Fitting a nanobody to a charged surface on a MarR regulator

How does a protein grip a surface where arginines and acidic side chains sit among small nonpolar patches and exposed backbone? Each polar group it buries gives up water and needs a partner in return. That is the problem at this site on a MarR family transcriptional regulator from Nocardia.

The target sequence is MAFTESEAKVLGALSNLDPTEALAVRQLCRATRLPETSIHRALLRLSRTGLAMGTLQGPARWRCTNRGRLAITRPVYREYAGTRP

Our starting nanobody is QVQLVESGGGLVQVGGSLRLSCVVSGSDIDYGILGWYRQAPGKRREMVADIIRGLPPEYAGSVKGRFTISRDNAKKTSYLQMNNVKPEDTGVYYCRLLLYRAYWGQGTQVTVSS

Modelled complex:
Amino acid sequence: MAFTESEAKVLGALSNLDPTEALAVRQLCRATRLPETSIHRALLRLSRTGLAMGTLQGPARWRCTNRGRLAITRPVYREYAGTRP
Amino acid sequence: QVQLVESGGGLVQVGGSLRLSCVVSGSDIDYGILGWYRQAPGKRREMVADIIRGLPPEYAGSVKGRFTISRDNAKKTSYLQMNNVKPEDTGVYYCRLLLYRAYWGQGTQVTVSS
Repeated sequence: MAFTESEAKVLGALSNLDPTEALAVRQLCRATRLPETSIHRALLRLSRTGLAMGTLQGPARWRCTNRGRLAITRPVYREYAGTRP
Repeated sequence: QVQLVESGGGLVQVGGSLRLSCVVSGSDIDYGILGWYRQAPGKRREMVADIIRGLPPEYAGSVKGRFTISRDNAKKTSYLQMNNVKPEDTGVYYCRLLLYRAYWGQGTQVTVSS
């Protein structure tokens, strides 16, 4: 499967979070330099394919699923992998 | 090449104060999420604080009221002011910039002694 640039940026940001972290849409805008409409569109597609999920409480916050972490590790997406301590 | 360099770690007595700095090079920090994380020996790395330009900072419950995160965009620097430190604050403190992906510093050791 191939991600759009927006999907790769969003999934990349989410995949780099610690396990207990989740981001609101406006945080994702800042972490990706994407407009809110692009974030919503990407999250919808990532959610439908099981690569990201939203929280059930309060304003929606988003996290990467295990499938999403695996999907972003493919070599073609190397630029979205962060350095890790 | 984006690099983050932490400084300011060291030995501090219980109840004391310490300020950590993280200088970012190779990127502006107008966008992104700047954060501080810590890891004690044998423990999982945990979030301490993060800050986004123009929004209130967020803190882990264990440090709220004692630690303050701030940023200086002109110096491309994030600060963590640690007040009233406790033994459980001992660990390696890492700076993170989340912008498209995560960039991490090398870490700076903070040791709280009684």

All the structures and binding outcomes here come from computation rather than measurement. Numbering runs sequentially along each chain, without an antibody scheme. Replacements are always in the binder, and each design is compared with the parent sequence, the best one so far.

We begin with Y31I, G32E, R101L and A102Q, and predicted affinity falls sharply. In the parent, binder Y31 rests against target R30 and R33, G32 hydrogen-bonds to the R30 backbone, and R101 and A102 bond to the backbone between target E79 and T83. Leucine cannot supply arginine's hydrogen bonds, but the variant has no reliable pose, so blame is hard to assign.

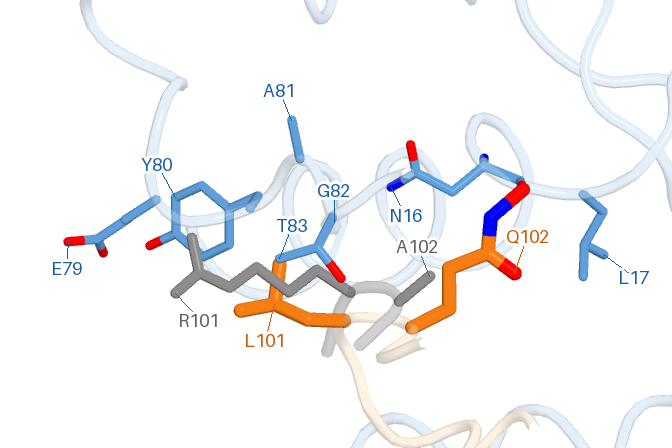
R101L and A102Q near target N16 and E79 to T83, with old side chains gray, new ones orange and target residues blue. The close-ups each come from a single predicted structure, whose polar contacts are dashed; the text goes by what most predictions agree on, which may be fewer bonds.

Next come I52W and R53K in CDR2, which are predicted to weaken binding greatly. Binder I52 lies against target Q27 and R30, and the backbone of R53 bonds to R30. Tryptophan may be too bulky here, though the model cannot place the variant with confidence.

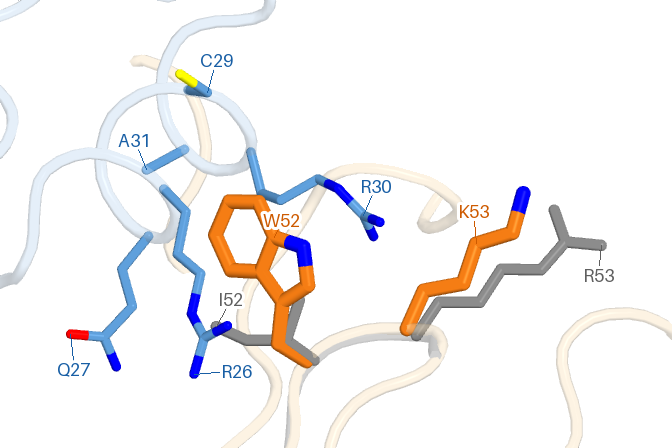
I52W and R53K, laid onto the parent's pose, near target Q27 and R30.

With I52M, L99I, Y100L and Y103I, predicted affinity again drops steeply, and no dependable complex emerges. The parent's Y100 lies against target K9, T32 and R33 and shares a backbone hydrogen bond with A31. Leucine lacks its broad ring, which is one possible cost among several.

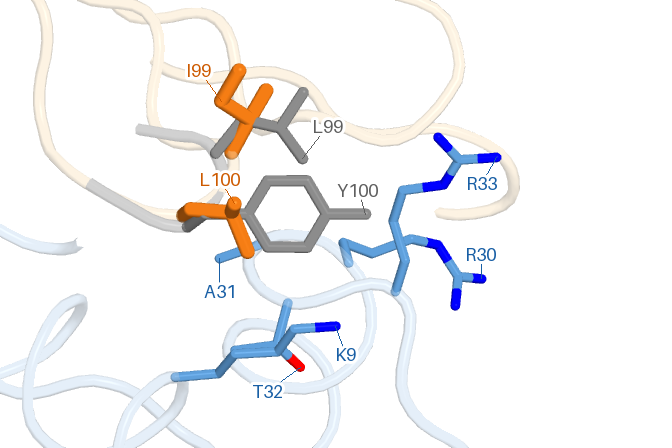
Y100L and L99I beside target K9 and R30 to R33.

The pair Y31W and A102Y is predicted to weaken binding severely. Both add bulk, one beside target R30 and R33, the other where binder A102 nestles against target N16 and bonds to the T83 backbone. Either could cause crowding, and the uncertain pose cannot tell us which.

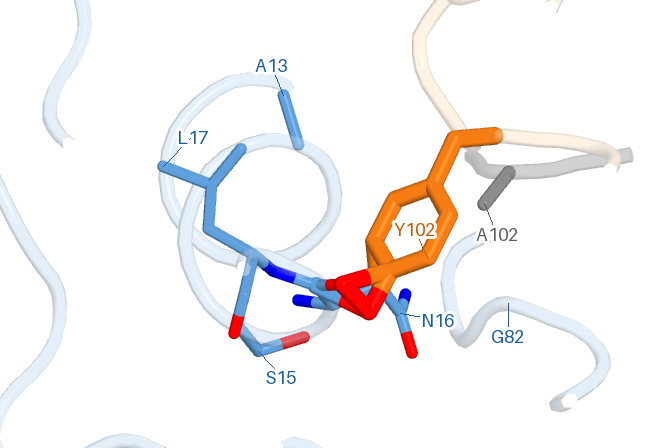
A102Y near target N16, L17 and G82.

Now take L98V and Y100Q. Predicted affinity falls a long way, leaving no trustworthy pose. Valine shortens the side chain that meets target A31, while glutamine removes the ring beside target K9. CDR3 plausibly loses nonpolar packing at both places.

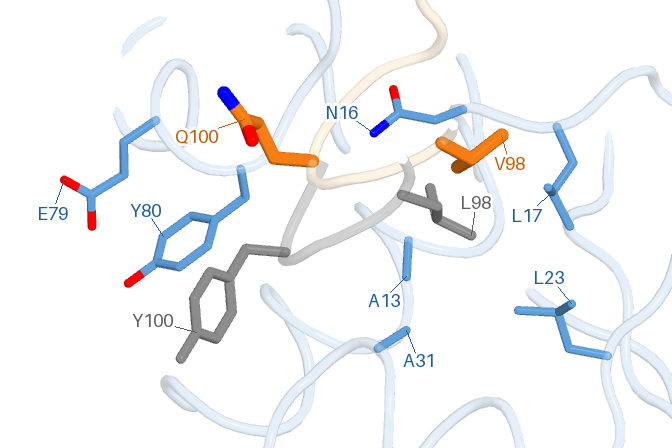
Y100Q and L98V near target A13, N16, A31 and Y80.

The next design combines Y31Q, D50T, L55T and L99D, and predicted affinity rises. Binder D50 sat close to target E21, one negative charge against another, and neutral T50 makes no lasting contact. Relief of that repulsion is a plausible reason, though D50T is not tested alone. Elsewhere the interface mostly thins: Q31 packs only on target R33, D99 just grazes A13 and A31, and T55 loses a faint contact with R26. Binder Y100 gains a backbone bond to target N16, but D28 loses its salt bridge, and G32 and A102 each give up a backbone bond. This becomes the parent sequence.

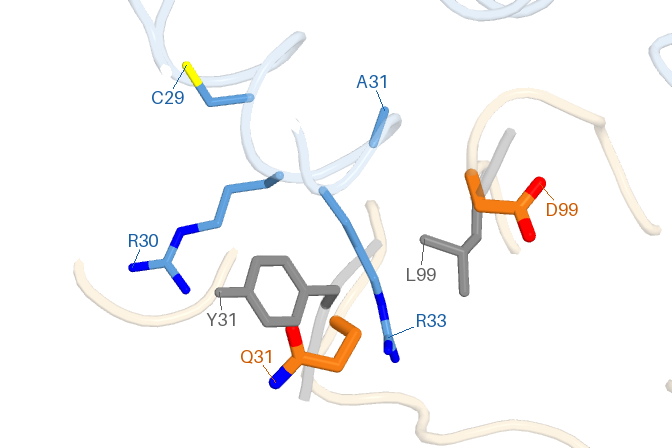
Y31Q and L99D near target R30, A31 and R33.

On that parent, I52V, R96K, A102T and Y103H are predicted to weaken binding greatly. Yet V52 still meets target Q27 and R30, K96 keeps the salt bridge to target E21 and adds a bond to the N16 backbone, and T102 hydrogen-bonds to N16 and T83. These contacts do not explain the loss.

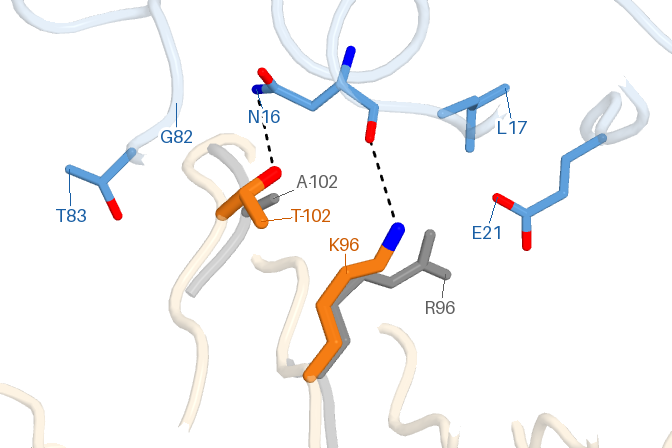
A102T and R96K with target N16, E21 and T83.

When we make I33F, E58T, L98F and Y100F, predicted affinity plunges and the pose becomes uncertain. Threonine cannot form the salt bridge between binder E58 and target R61. Rings at 33 and 98 may crowd the patch around target L23 and A31, and Y100F removes a hydroxyl, but these effects cannot be separated.

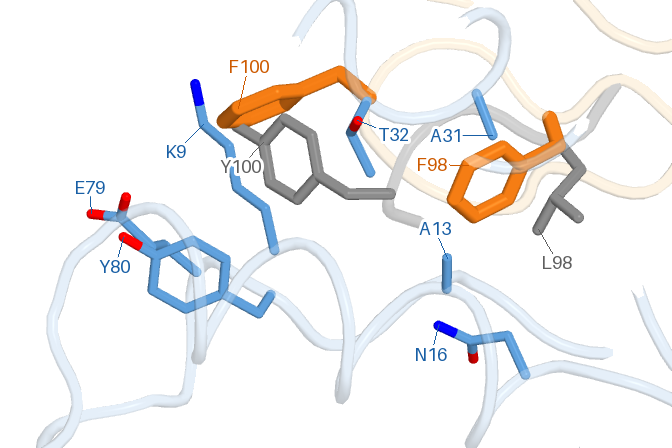
Y100F and L98F, laid onto the parent's pose, near target K9, A13, A31 and Y80.

Then Q31W and D99L are predicted to strengthen binding. Where glutamine reached only target R33, tryptophan covers both R30 and R33, and its electron-rich ring suits arginine's flat, positive tip. L99 touches target A13 and A31 as lightly as aspartate did, but brings no charge to them. Binder D30 and G32 now make backbone bonds to target R30, and A102 takes over from Y100 in bonding to target N16. Both replacements carry forward. Since W31 is tolerated here, suspicion for the earlier Y31W and A102Y result shifts toward A102Y.

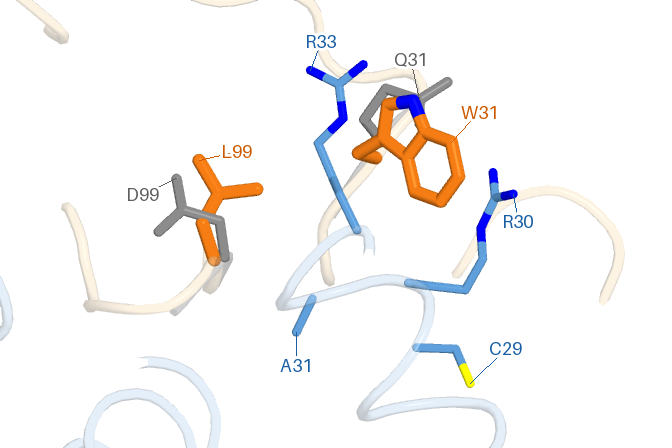
Q31W and D99L beside target R30, A31 and R33.

We return to R96K and A102T, now as a pair, and predicted affinity falls steeply, with no convincing pose. Lysine keeps the charge facing target E21 but loses arginine's forked hydrogen-bonding geometry. Threonine adds a branch where alanine fits against target N16. Either could matter.

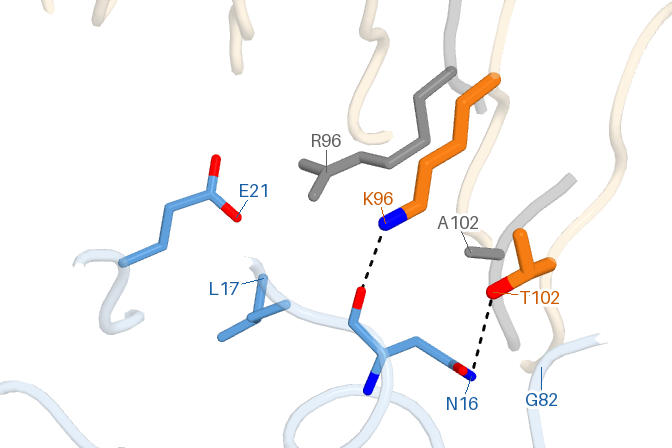
R96K and A102T near target N16, L17 and E21.

Together, D30N, E58D, L99M and A102L are predicted to weaken binding heavily. The parent's E58 reaches target Q27 and R61, and the shorter aspartate may fall short of them. Leucine also enlarges position 102. Without a settled pose, both explanations remain guesses.

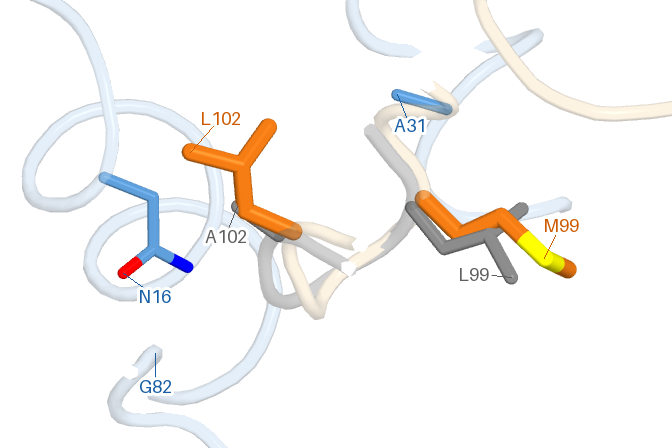
A102L and L99M near target N16, A31 and G82.

For W31E, Y100V, R101S and A102H, the predicted loss of affinity is large, and the binder finds no reliable placement. Glutamate might suit the target's arginines, but the design removes the ring that lies on them, along with the side chains at 100 and 101 that pack against target Y80.

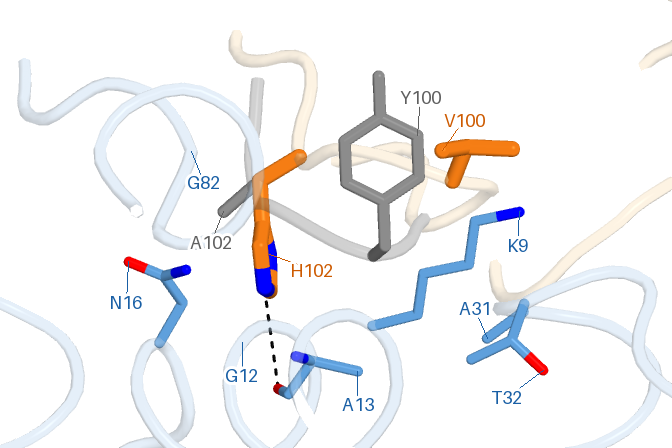
Y100V and A102H near target K9, A13, N16 and A31.

Back in CDR2, I52Y and E58L send predicted affinity sharply down. Leucine can neither hydrogen-bond to target Q27 nor pair with R61, and tyrosine puts a large ring where isoleucine meets target Q27 and R30. Again the pose is unresolved.

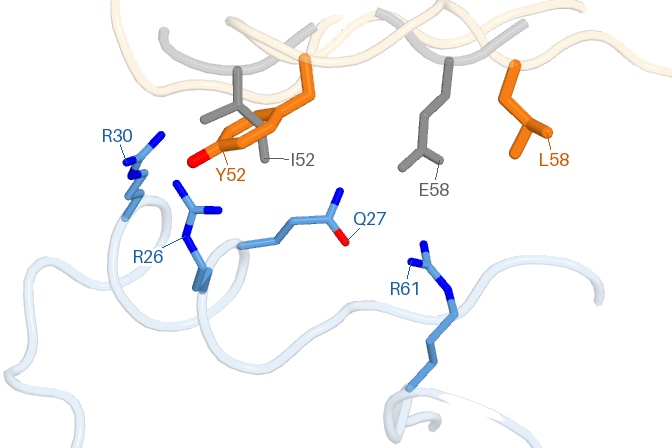
I52Y and E58L near target Q27, R30 and R61.

The conservative pair W31Y and I33L is predicted to weaken binding. Y31 keeps target R33 and gains a backbone bond to A31, but no longer packs on R30. L33 only brushes target L23 and Q27, where isoleucine packed on both and on A31. Binder R53 gains a backbone bond, while D30, G32 and Y100 each lose one. Side-chain shape seems to help seat CDR1.

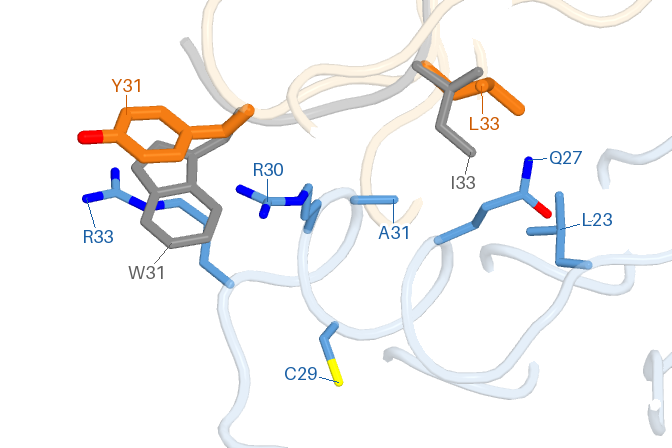
W31Y and I33L with target L23, Q27, R30 and R33.

With W31D, T55L, R101N and A102S, predicted affinity falls. D31 forms salt bridges to target R30 and R33, L55 packs on R26, and S102 hydrogen-bonds to N16 and T83. However, N101 bonds to the target E79 backbone and keeps Y80 while giving up A81 and G82. The new polar contacts may not repay the lost packing and the cost of shedding water.

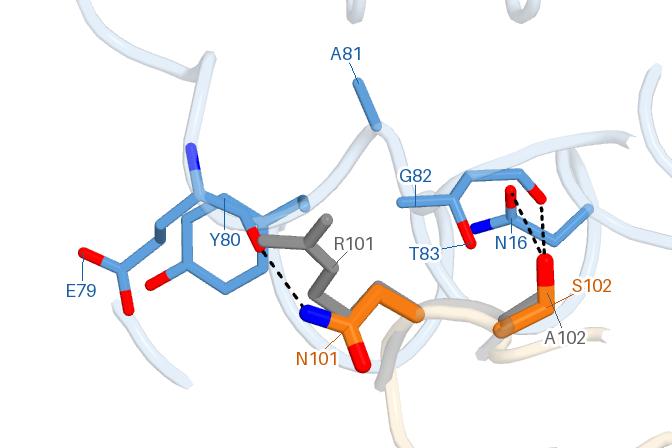
R101N and A102S with target N16 and E79 to T83.

The combination G32K, I33K, E58V and Y100I is predicted to weaken binding drastically, and yields no credible pose. The lysines bring positive charge toward target R30 and the nonpolar L23, probably unwelcome at both. The salt bridge to target R61 and the ring at binder position 100 are removed too.

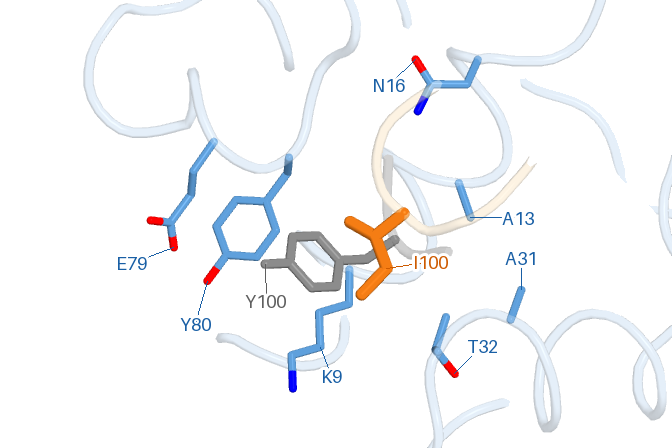
Y100I near target K9, A13, A31 and Y80.

Now I52T and Y103Q, and predicted affinity rises. T52 packs on target Q27 and R30 as isoleucine did, while Q103, like the tyrosine, only skims target T83. Binder R53 now packs on target R30, and L98 and L99 settle against target A31. A small polar side chain may suit position 52, but neither replacement is isolated. Both are kept.

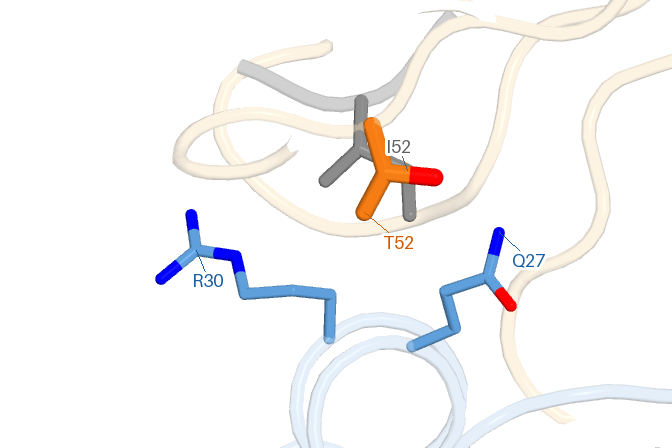
I52T beside target Q27 and R30.

That design is the best overall. It carries Y31W, D50T, I52T, L55T and Y103Q, has a confidently modelled interface, and is predicted to bind far more strongly than the starting nanobody.

Its sequence is QVQLVESGGGLVQVGGSLRLSCVVSGSDIDWGILGWYRQAPGKRREMVATITRGTPPEYAGSVKGRFTISRDNAKKTSYLQMNNVKPEDTGVYYCRLLLYRAQWGQGTQVTVSS

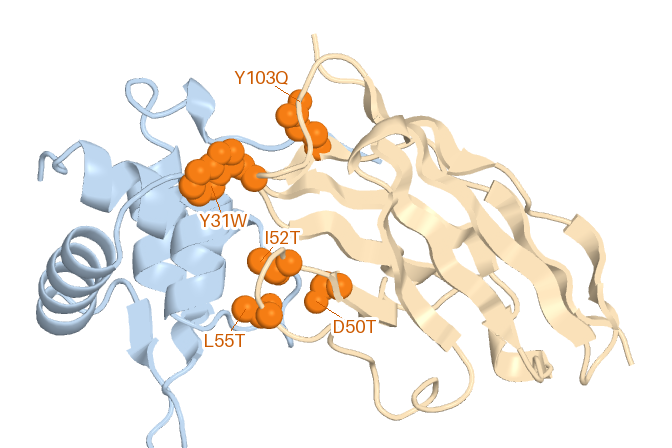
The final complex, with the target pale blue, the binder pale orange and side chains that differ from the start as orange spheres.

So what does this target want? In CDR1, the predictions favor tryptophan at 31 across target R30 and R33, glycine at 32 bonding to the R30 backbone, and isoleucine at 33 on target L23, Q27 and A31. In CDR2, they favor a neutral residue at 50 near target E21, threonine at 52, and glutamate at 58 reaching target R61. Binder Y37, R45 and R96 meet the target's acidic D18 and E21, while Y94 and W104 rest on target P85, though of these only R96 is ever varied.

In CDR3, the predictions favor leucines at 98 and 99 against target A31, tyrosine at 100 by target K9 and Y80, arginine at 101 along target Y80 to G82, and alanine at 102 against target N16. They argue against enlarging 102, losing Y100 or E58, placing a ring at 52, and adding lysines at 32 and 33. Since every design changes several residues at once, these preferences are inferences to be tested one position at a time.